Client: The target is a Rieske (2Fe-2S) protein from Archangiaceae.

Target sequence: MSKNGPGEIFTVSSDRTGPFHVHGQRLFILNWSGNNFVVPDYCTHRGGPLSLGTCNKERATLVCPWHAHHNRISSLLEKALPAVRVGQSISFVFTKEQQ

Starting minibinder sequence: SKEKQEKAKEILNNAFEQMENNNGIPISKKEFKEYLFEKLKGKKPKLPKFLKSAKKSKIFKKLIQFIDLVIILLKEILKDGYSDEEIEKFLLEN

Folding the sequences together gives this model.
Amino acid sequence: MSKNGPGEIFTVSSDRTGPFHVHGQRLFILNWSGNNFVVPDYCTHRGGPLSLGTCNKERATLVCPWHAHHNRISSLLEKALPAVRVGQSISFVFTKEQQ
Amino acid sequence: SKEKQEKAKEILNNAFEQMENNNGIPISKKEFKEYLFEKLKGKKPKLPKFLKSAKKSKIFKKLIQFIDLVIILLKEILKDGYSDEEIEKFLLEN
């Protein structure tokens, strides 16, 4: 396959709205500009649940519900896992060393 | 089959759209397919000529991830999966 360690493929429904776990890492589907991204569910401030946050489109941030800390969408997308939507599902590759 | 071919087109097109929208990777669909061909032949992907910085190295890493994901999906997610030869034929036709 590709690279040093084997990546594992996981599939979730594309309409999943809450967090989900893969090998103990909390992830969620971020919708931005008509696209779906699989990203870590941890606020940069203290690890709060971004999946429960509110999008601020004007600032291009996702606001964590714990302390209203703004997380830049561009920063979250840099951490996005490789993912492709196929039908009603999103398939992505998880490798423990990606984060 | 036609169902497999339509899913393969969806995989290729959606991967390209995701790659383009994720950090704005600046390669064409034709260039992406060339990377896929080279990967199938066992070649290491070459850094695009216009990438020189550490941030552009991160872009290249994302490109490699999408190359690998597309091949994995074509082989493992499709019912019965594609062989390397079938992927090559698919890329030439699409």
């Amino acid at each position: 396959m590709s690279k040093n360690g084997p990546g594992e493929i996981f599939t979730v429904s594309s309409d999943r709205t809450g967090p989900f776990h893969v090998h103990g890492q909390r992830l969620f589907i971020l919708n931005w500009s008509g696209n779906n991204f699989v990203v870590p569910d941890y606020c940069t401030h203290r690890g709060g649940p971004l999946s429960l946050g509110t999008c601020n489109k004007e600032r291009a941030t996702l606001v964590c519900p714990w302390h209203a800390h703004h997380n830049r969408i561009s920063s979250l997308l840099e951490k996005a896992l490789p993912a492709v939507r196929v039908g009603q599902s999103i398939s992505f590759v998880f490798t423990k060393e990606q984060q | 089959s036609k169902e497999k071919q339509e899913k393969a087109k969806e995989i290729l097109n959606n991967a390209f759209e995701q790659m383009e929208n994720n950090n704005g990777i600046p390669i064409s669909k034709k260039e992406f397919k060339e990377y896929l061909f080279e990967k199938l032949k066992g070649k290491k992907p070459k850094l695009p000529k216009f990438l020189k910085s550490a941030k552009k190295s991160k872009i290249f890493k994302k490109l490699i991830q999408f190359i690998d994901l597309v091949i994995i999906l074509l082989k493992e997610i499709l019912k019965d999966g594609y062989s390397d030869e079938e992927i090559e034929k698919f890329l030439l036709e699409n």

Consultant: Every structure and binding effect discussed here is computed rather than measured.

Client: What is the expected affinity change for the binder mutant Asn14→Glu/Gln18→Lys/Asn22→Val/Ile77→Asp?

Consultant: None to speak of, so the starting design remains the running best. On the binder's first helix, Glu14 keeps the hydrogen bond to the backbone of target Arg85 and adds contact with Val84. Lys18 bonds to the target backbone at Ala83 as well as Asn36, and Val22 rests against target Phe37, as the asparagine does. Binder position 77 stays out of contact. Binder Asn21 loses its hydrogen bond to target Asn35, perhaps offsetting the gains.

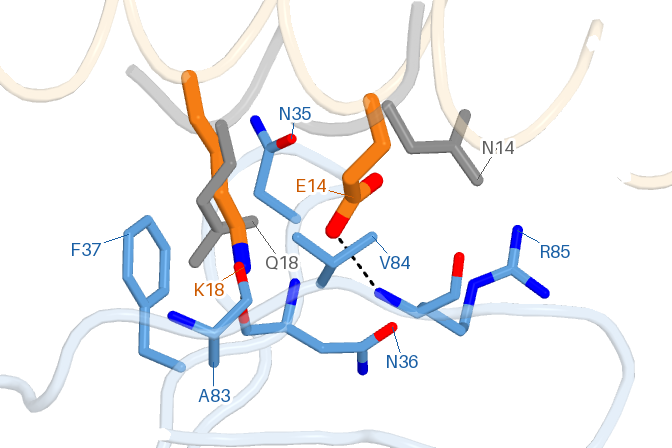
Gln18→Lys and Asn14→Glu, with old side chains in gray, new ones in orange, and target residues including Asn36, Ala83, Val84 and Arg85 in blue. These views use one predicted model apiece and draw its polar contacts as dashes; the description keeps to bonds found in a majority of the models.

Client: How does Asn14→Asp/Gln18→Trp alter the interaction with the target?

Consultant: The predicted interaction is diminished, and the mutant is dropped. Both original amides hydrogen-bond to the target backbone. Tryptophan may be too bulky at position 18, but the mutant cannot be placed reliably on the target, and neither mutation can be blamed alone.

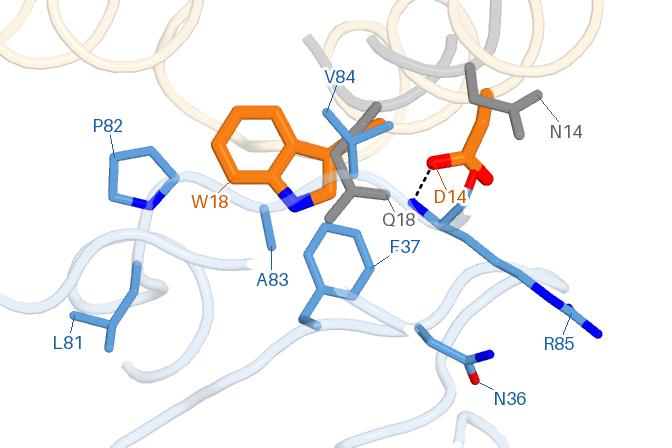
Gln18→Trp and Asn14→Asp beside target Asn36, Phe37, Ala83 and Arg85.

Client: Were the binder to carry Asn14→Asp/Glu76→Trp, how would it fare?

Consultant: It is expected to bind less well than the running best, which stays. Asp14 keeps the backbone bond to target Arg85 and adds packing there and at Val84, while binder position 76 makes no lasting contact either way. However, binder Glu10 loses its packing against target Val86, and binder Asn21 its bond to target Asn35. Those losses may outweigh the gain.

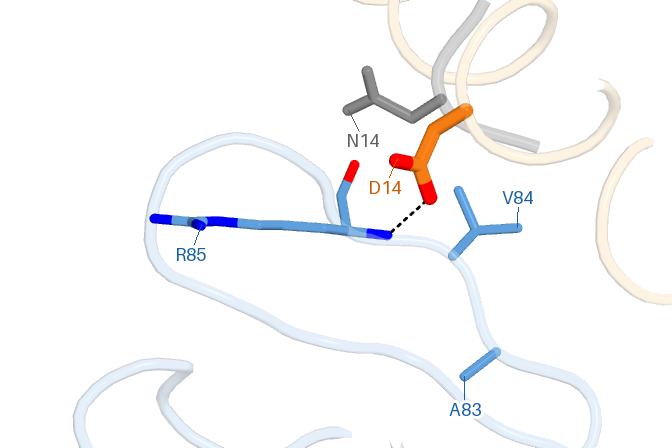
Asn14→Asp beside target Ala83, Val84 and Arg85.

Client: If Asn14→Lys/Lys39→Leu/Gln65→Arg/Ile77→Leu were the only differences from the running best, would binding remain the same?

Consultant: No, predicted binding would fall sharply, so none is kept. In the running best, Asn14 bonds to target Arg85, Gln65 on the fourth helix lies against target Pro82, and Lys39 only grazes target Ser2. A lysine next to the target's arginine could be repelled, but the mutant's placement is too uncertain to tell.

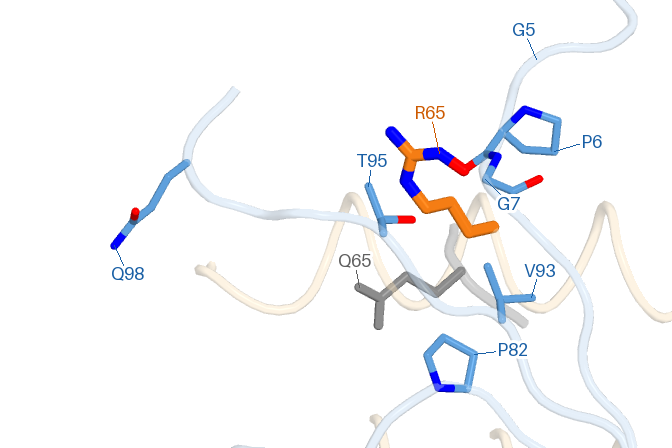
Gln65→Arg beside target Pro6, Pro82, Val93 and Thr95.

Client: Does Phe66→Leu/Tyr82→Phe weaken binding?

Consultant: No, it is predicted to strengthen it, and this becomes the running best. Binder Phe66 hardly reaches target Ala83, whereas Leu66 settles against target Pro82. Binder Ile11 and Asn14 both gain packing with target Val84, and Asn14 with target Arg85, although binder Asn21 loses its bond to target Asn35. The smaller leucine may let the helices seat more closely. The binder's loop position 82 makes no steady contact, but an indirect contribution is possible.

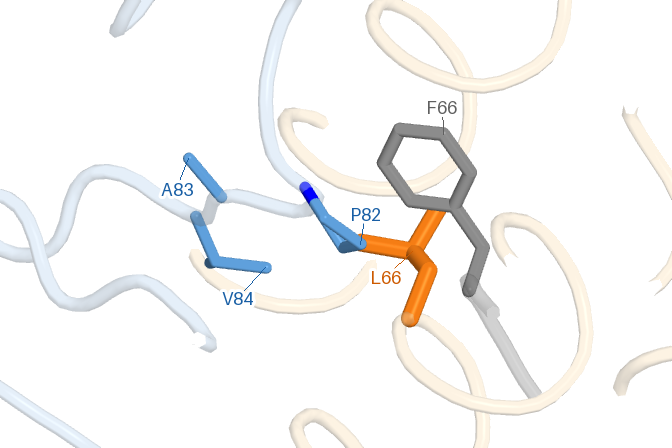
Phe66→Leu beside target Pro82, Ala83 and Val84.

Client: What affinity change is expected for Ala15→Gly/Lys79→Pro?

Consultant: A predicted increase, so both are carried forward. Gly15 just brushes target Val84, where the alanine has no steady contact, and Pro79 sits in a binder loop without engaging the target. Binder Lys62 gains a hydrogen bond to the backbone of target Leu77, while the packing just gained by binder Ile11 and Asn14 disappears. Glycine might make room and proline might stiffen the loop, but the contacts give no clear explanation.

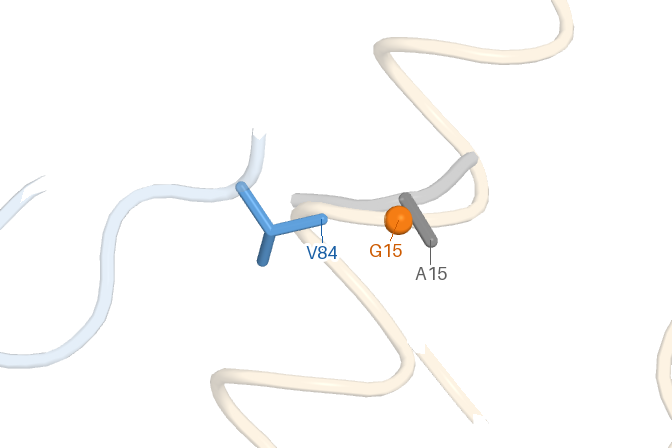
Ala15→Gly beside target Val84.

Client: State how Ile11→Tyr/Asn14→Gln/Asn22→Leu/Leu66→Met alters the interaction.

Consultant: The modelled interaction is greatly diminished, and the running best stands. There, Ile11 meets target Val86 and Leu66 meets target Pro82 and Ala83. A large ring or a longer chain may fit these small nonpolar residues poorly, though there is no dependable structure of the mutant complex to confirm it.

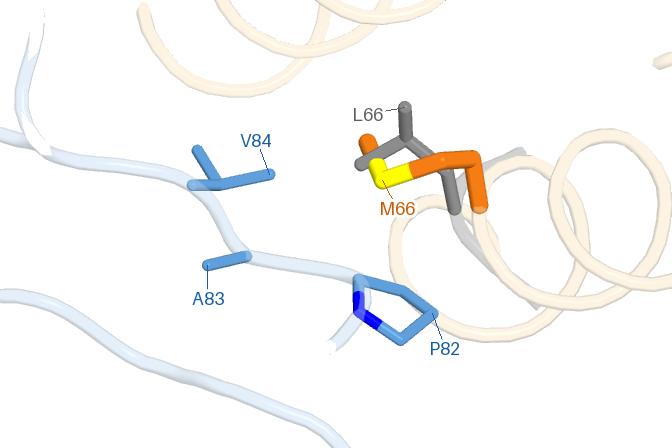
Leu66→Met beside target Pro82, Ala83 and Val84.

Client: How would a binder carrying Ile11→Leu/Asn14→His/Glu20→Leu/Asp84→Glu fare relative to the running best?

Consultant: Far worse, by prediction, so it is set aside. Leu11 touches target Val84 as well as Val86, His14 keeps the backbone bond to target Arg85, and binder positions 20 and 84 remain out of contact. Elsewhere, binder Lys62 loses its bond to target Leu77, and binder Leu73 its contact with target Val84. The fourth helix may sit less well, but these changes hardly explain so large a drop.

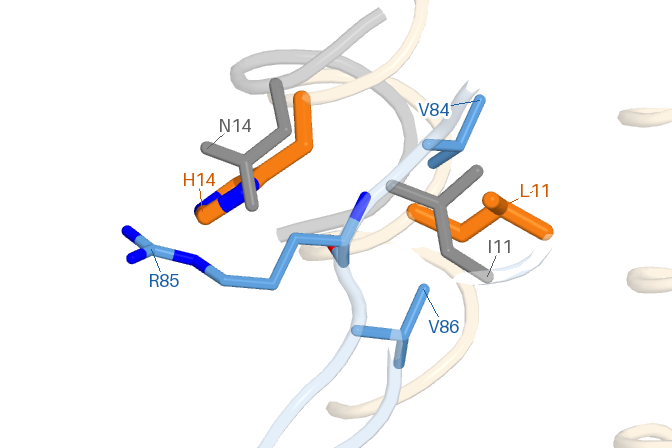
Ile11→Leu and Asn14→His beside target Val84, Arg85 and Val86.

Client: With Glu10→Met/Gly15→Arg/Asn21→Glu/Ile72→Leu as the only differences, would binding stay the same?

Consultant: No, computed binding would decrease steeply, and the mutant is discarded. In the running best, Glu10 forms a salt bridge with target Arg85 and a hydrogen bond to the backbone of Gly87, and methionine's side chain can replace neither. Arg15 also adds bulk where glycine lies close to target Val84. Both explanations are tentative, since the mutant has no well-defined position on the target.

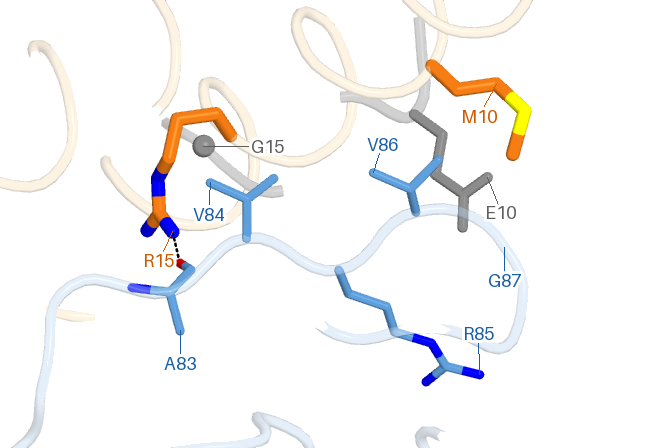
Glu10→Met and Gly15→Arg beside target Val84, Arg85, Val86 and Gly87.

Client: Does Asn14→Asp/Gln18→Arg/Ile77→Asn/Ser83→Thr weaken binding?

Consultant: No, predicted binding strengthens, and all four join the running best. Asp14 retains the backbone bond to target Arg85 and now nestles against that residue and Val84. Arg18 keeps the bond to target Asn36 and adds one to the backbone of Ala83. It also comes near the like-charged target Arg85, a cost that Asp14 may soften. Binder positions 77 and 83 make no steady contact, and binder Leu66 eases off target Pro82. Asp14 also appears in two earlier losing mutants, so its value may depend on its partners.

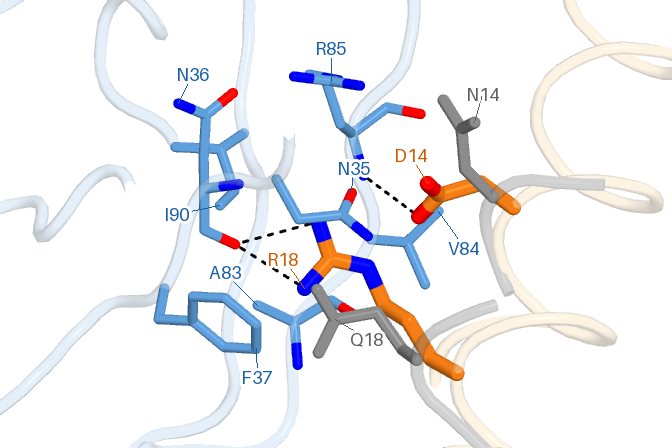
Gln18→Arg and Asn14→Asp beside target Asn36, Ala83, Val84 and Arg85.

Client: What is the expected affinity change for Lys7→Glu/Tyr35→Phe?

Consultant: A large predicted decrease, so neither is kept. Binder Lys7 lies against target Val86, presumably through its long hydrocarbon stem, and Glu7 loses that contact. Position 35, on the binder's second helix, engages the target in neither form, although losing its hydroxyl could affect the fold.

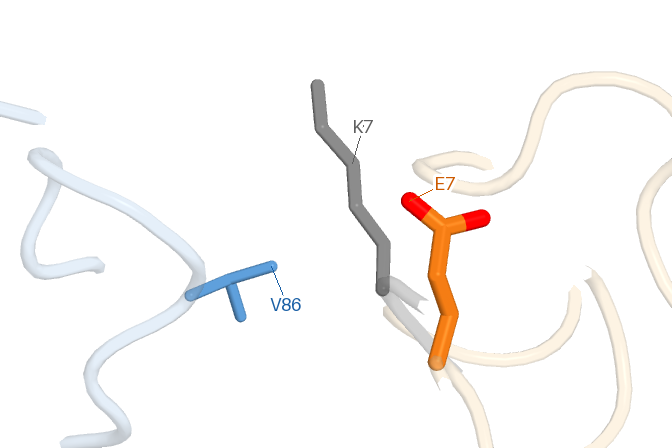
Lys7→Glu beside target Val86.

Client: How does Gln5→Glu/Asn22→Val alter the interaction?

Consultant: It leaves the predicted interaction about the same, and the running best is unchanged. Neither binder position holds a steady target contact before or after, which fits their tolerance. Binder Leu66 regains its packing with target Pro82, to no evident benefit.

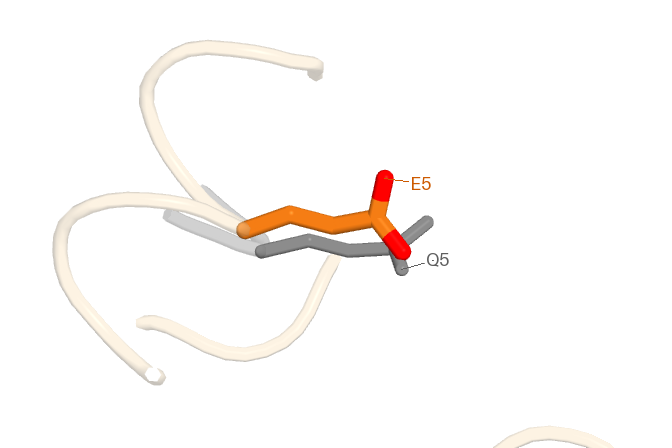
Gln5→Glu, with no target residue near enough to be drawn.

Client: Were the binder to carry Lys7→Glu/Ile64→Lys, how would it compare?

Consultant: It is predicted to bind far worse than the running best and is dropped. This time Glu7 keeps the contact with target Val86, and the fourth helix even gains contacts with target Glu78 and Pro6, so contacts do not explain the result. Binder position 64 stays off the target, though a lysine there could disturb the fold. Both Glu7 mutants fare badly, which casts suspicion on the charge reversal, but neither isolates it.

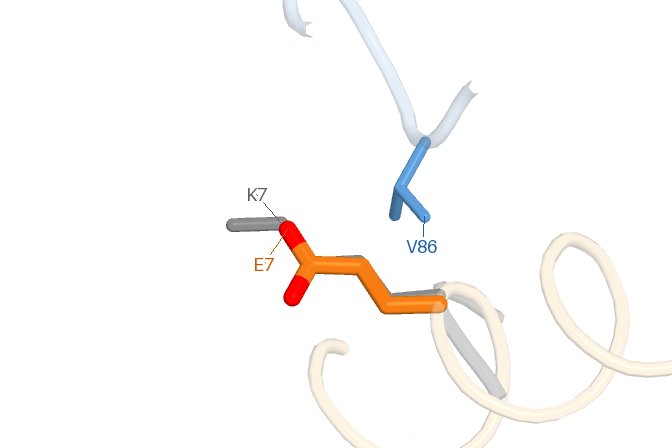
Lys7→Glu shown with target Val86.

Client: If Ile67→Leu/Ile72→Ala were the only differences, would binding remain the same?

Consultant: Yes, predicted binding would be about the same, so the running best stays. Binder Ile72 rests on target Ile9, which Ala72 only skims, and binder position 67 makes no steady contact. The packing at position 72 therefore seems to contribute little.

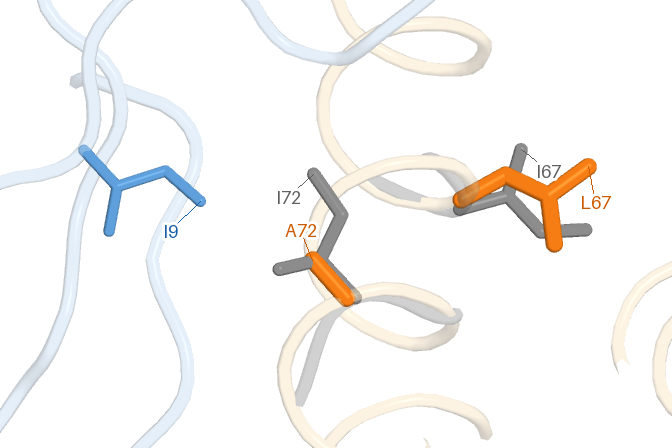
Ile72→Ala and Ile67→Leu shown with target Ile9.

Client: Does Asp14→Asn/Arg18→Met weaken binding?

Consultant: No, modelled binding looks unaffected, and the running best keeps Asp14 and Arg18. Asn14 holds the backbone bond to target Arg85 but loses the packing. Met18 trades the backbone bonds to target Asn36 and Ala83 for contact with Phe37, and removes the like charge near target Arg85. Binder Leu66 also returns to target Pro82. Nonpolar contact and reduced repulsion may make up for the lost bonds.

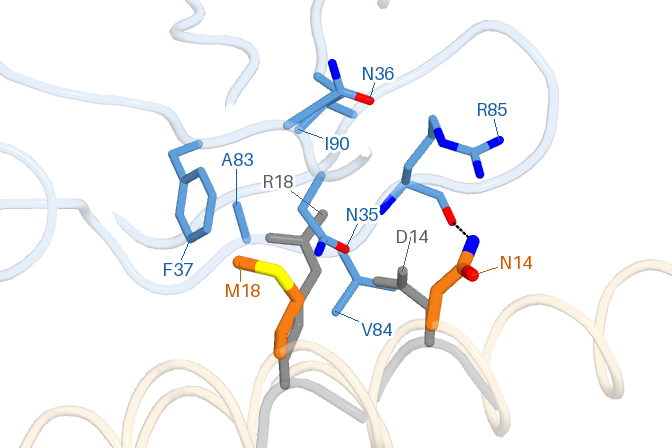
Arg18→Met and Asp14→Asn beside target Asn36, Phe37, Ala83 and Arg85.

Client: What affinity change is expected for Lys61→Arg/Gln65→Arg/Leu66→Lys/Leu69→Asp?

Consultant: A large computed decrease, so the mutant is not kept. Binder Leu69 sits in a mostly nonpolar patch formed by target Ile9, Ala83, Val84, Ser91 and Val93, where burying an aspartate would probably be costly. Binder Gln65, which touches target Pro82 and bonds to Thr95, also becomes charged, as does its neighbour Leu66. With no trustworthy arrangement for the mutant, their shares of the loss are unknown.

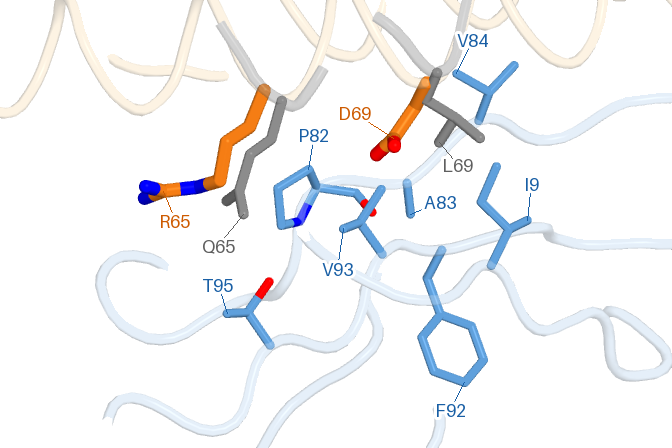
Leu69→Asp and Gln65→Arg, overlaid on the running best's pose, beside target Ile9, Pro82, Val84, Val93 and Thr95.

Client: Which design is best overall?

Consultant: The one combining Phe66→Leu/Tyr82→Phe, Ala15→Gly/Lys79→Pro and Asn14→Asp/Gln18→Arg/Ile77→Asn/Ser83→Thr. It is predicted to bind far better than the start, with a confidently modelled interface.

Final sequence: SKEKQEKAKEILNDGFERMENNNGIPISKKEFKEYLFEKLKGKKPKLPKFLKSAKKSKIFKKLIQLIDLVIILLKENLPDGFTDEEIEKFLLEN

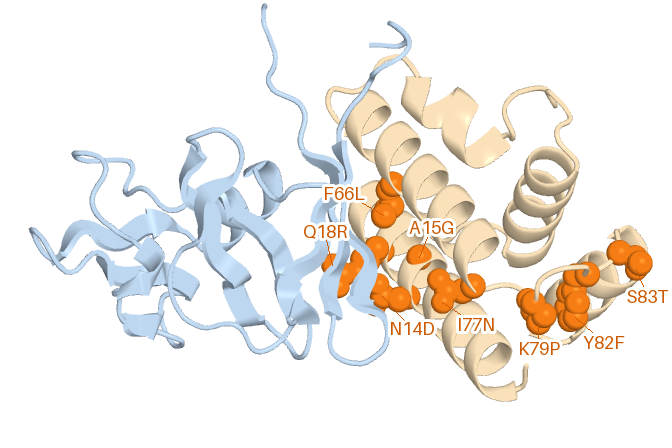
The whole final complex, with the target in pale blue, the binder in pale orange, and side chains that differ from the start as orange spheres.

Client: What does this target want from a binder?

Consultant: The predictions favor two helices working on the target strand from Ala83 to Val86 and its surroundings. On the binder's first helix, Lys7, Glu10 and Ile11 gather around target Val86, while Glu10, Asp14 and Arg18 hydrogen-bond to the target backbone. Asparagine at 14 paired with methionine at 18 serves about equally well. Position 15 appears to suit a very small residue.

On the fourth helix, they favor leucines at 66, 69 and 73 facing the target's nonpolar patch, with Leu69 at its centre. Polar Lys62 and Gln65 add hydrogen bonds at the rim, to target Leu77, Ala80 and Thr95. Binder positions 5, 22, 67 and 72 look more tolerant.

They argue against glutamate at binder position 7, losing the carboxylate at 10, bulky residues at 11 and 15, tryptophan at 18, and new charges at 65, 66 and 69. Each of these warnings comes from mutations made in combination, so it remains an inference about the individual residue.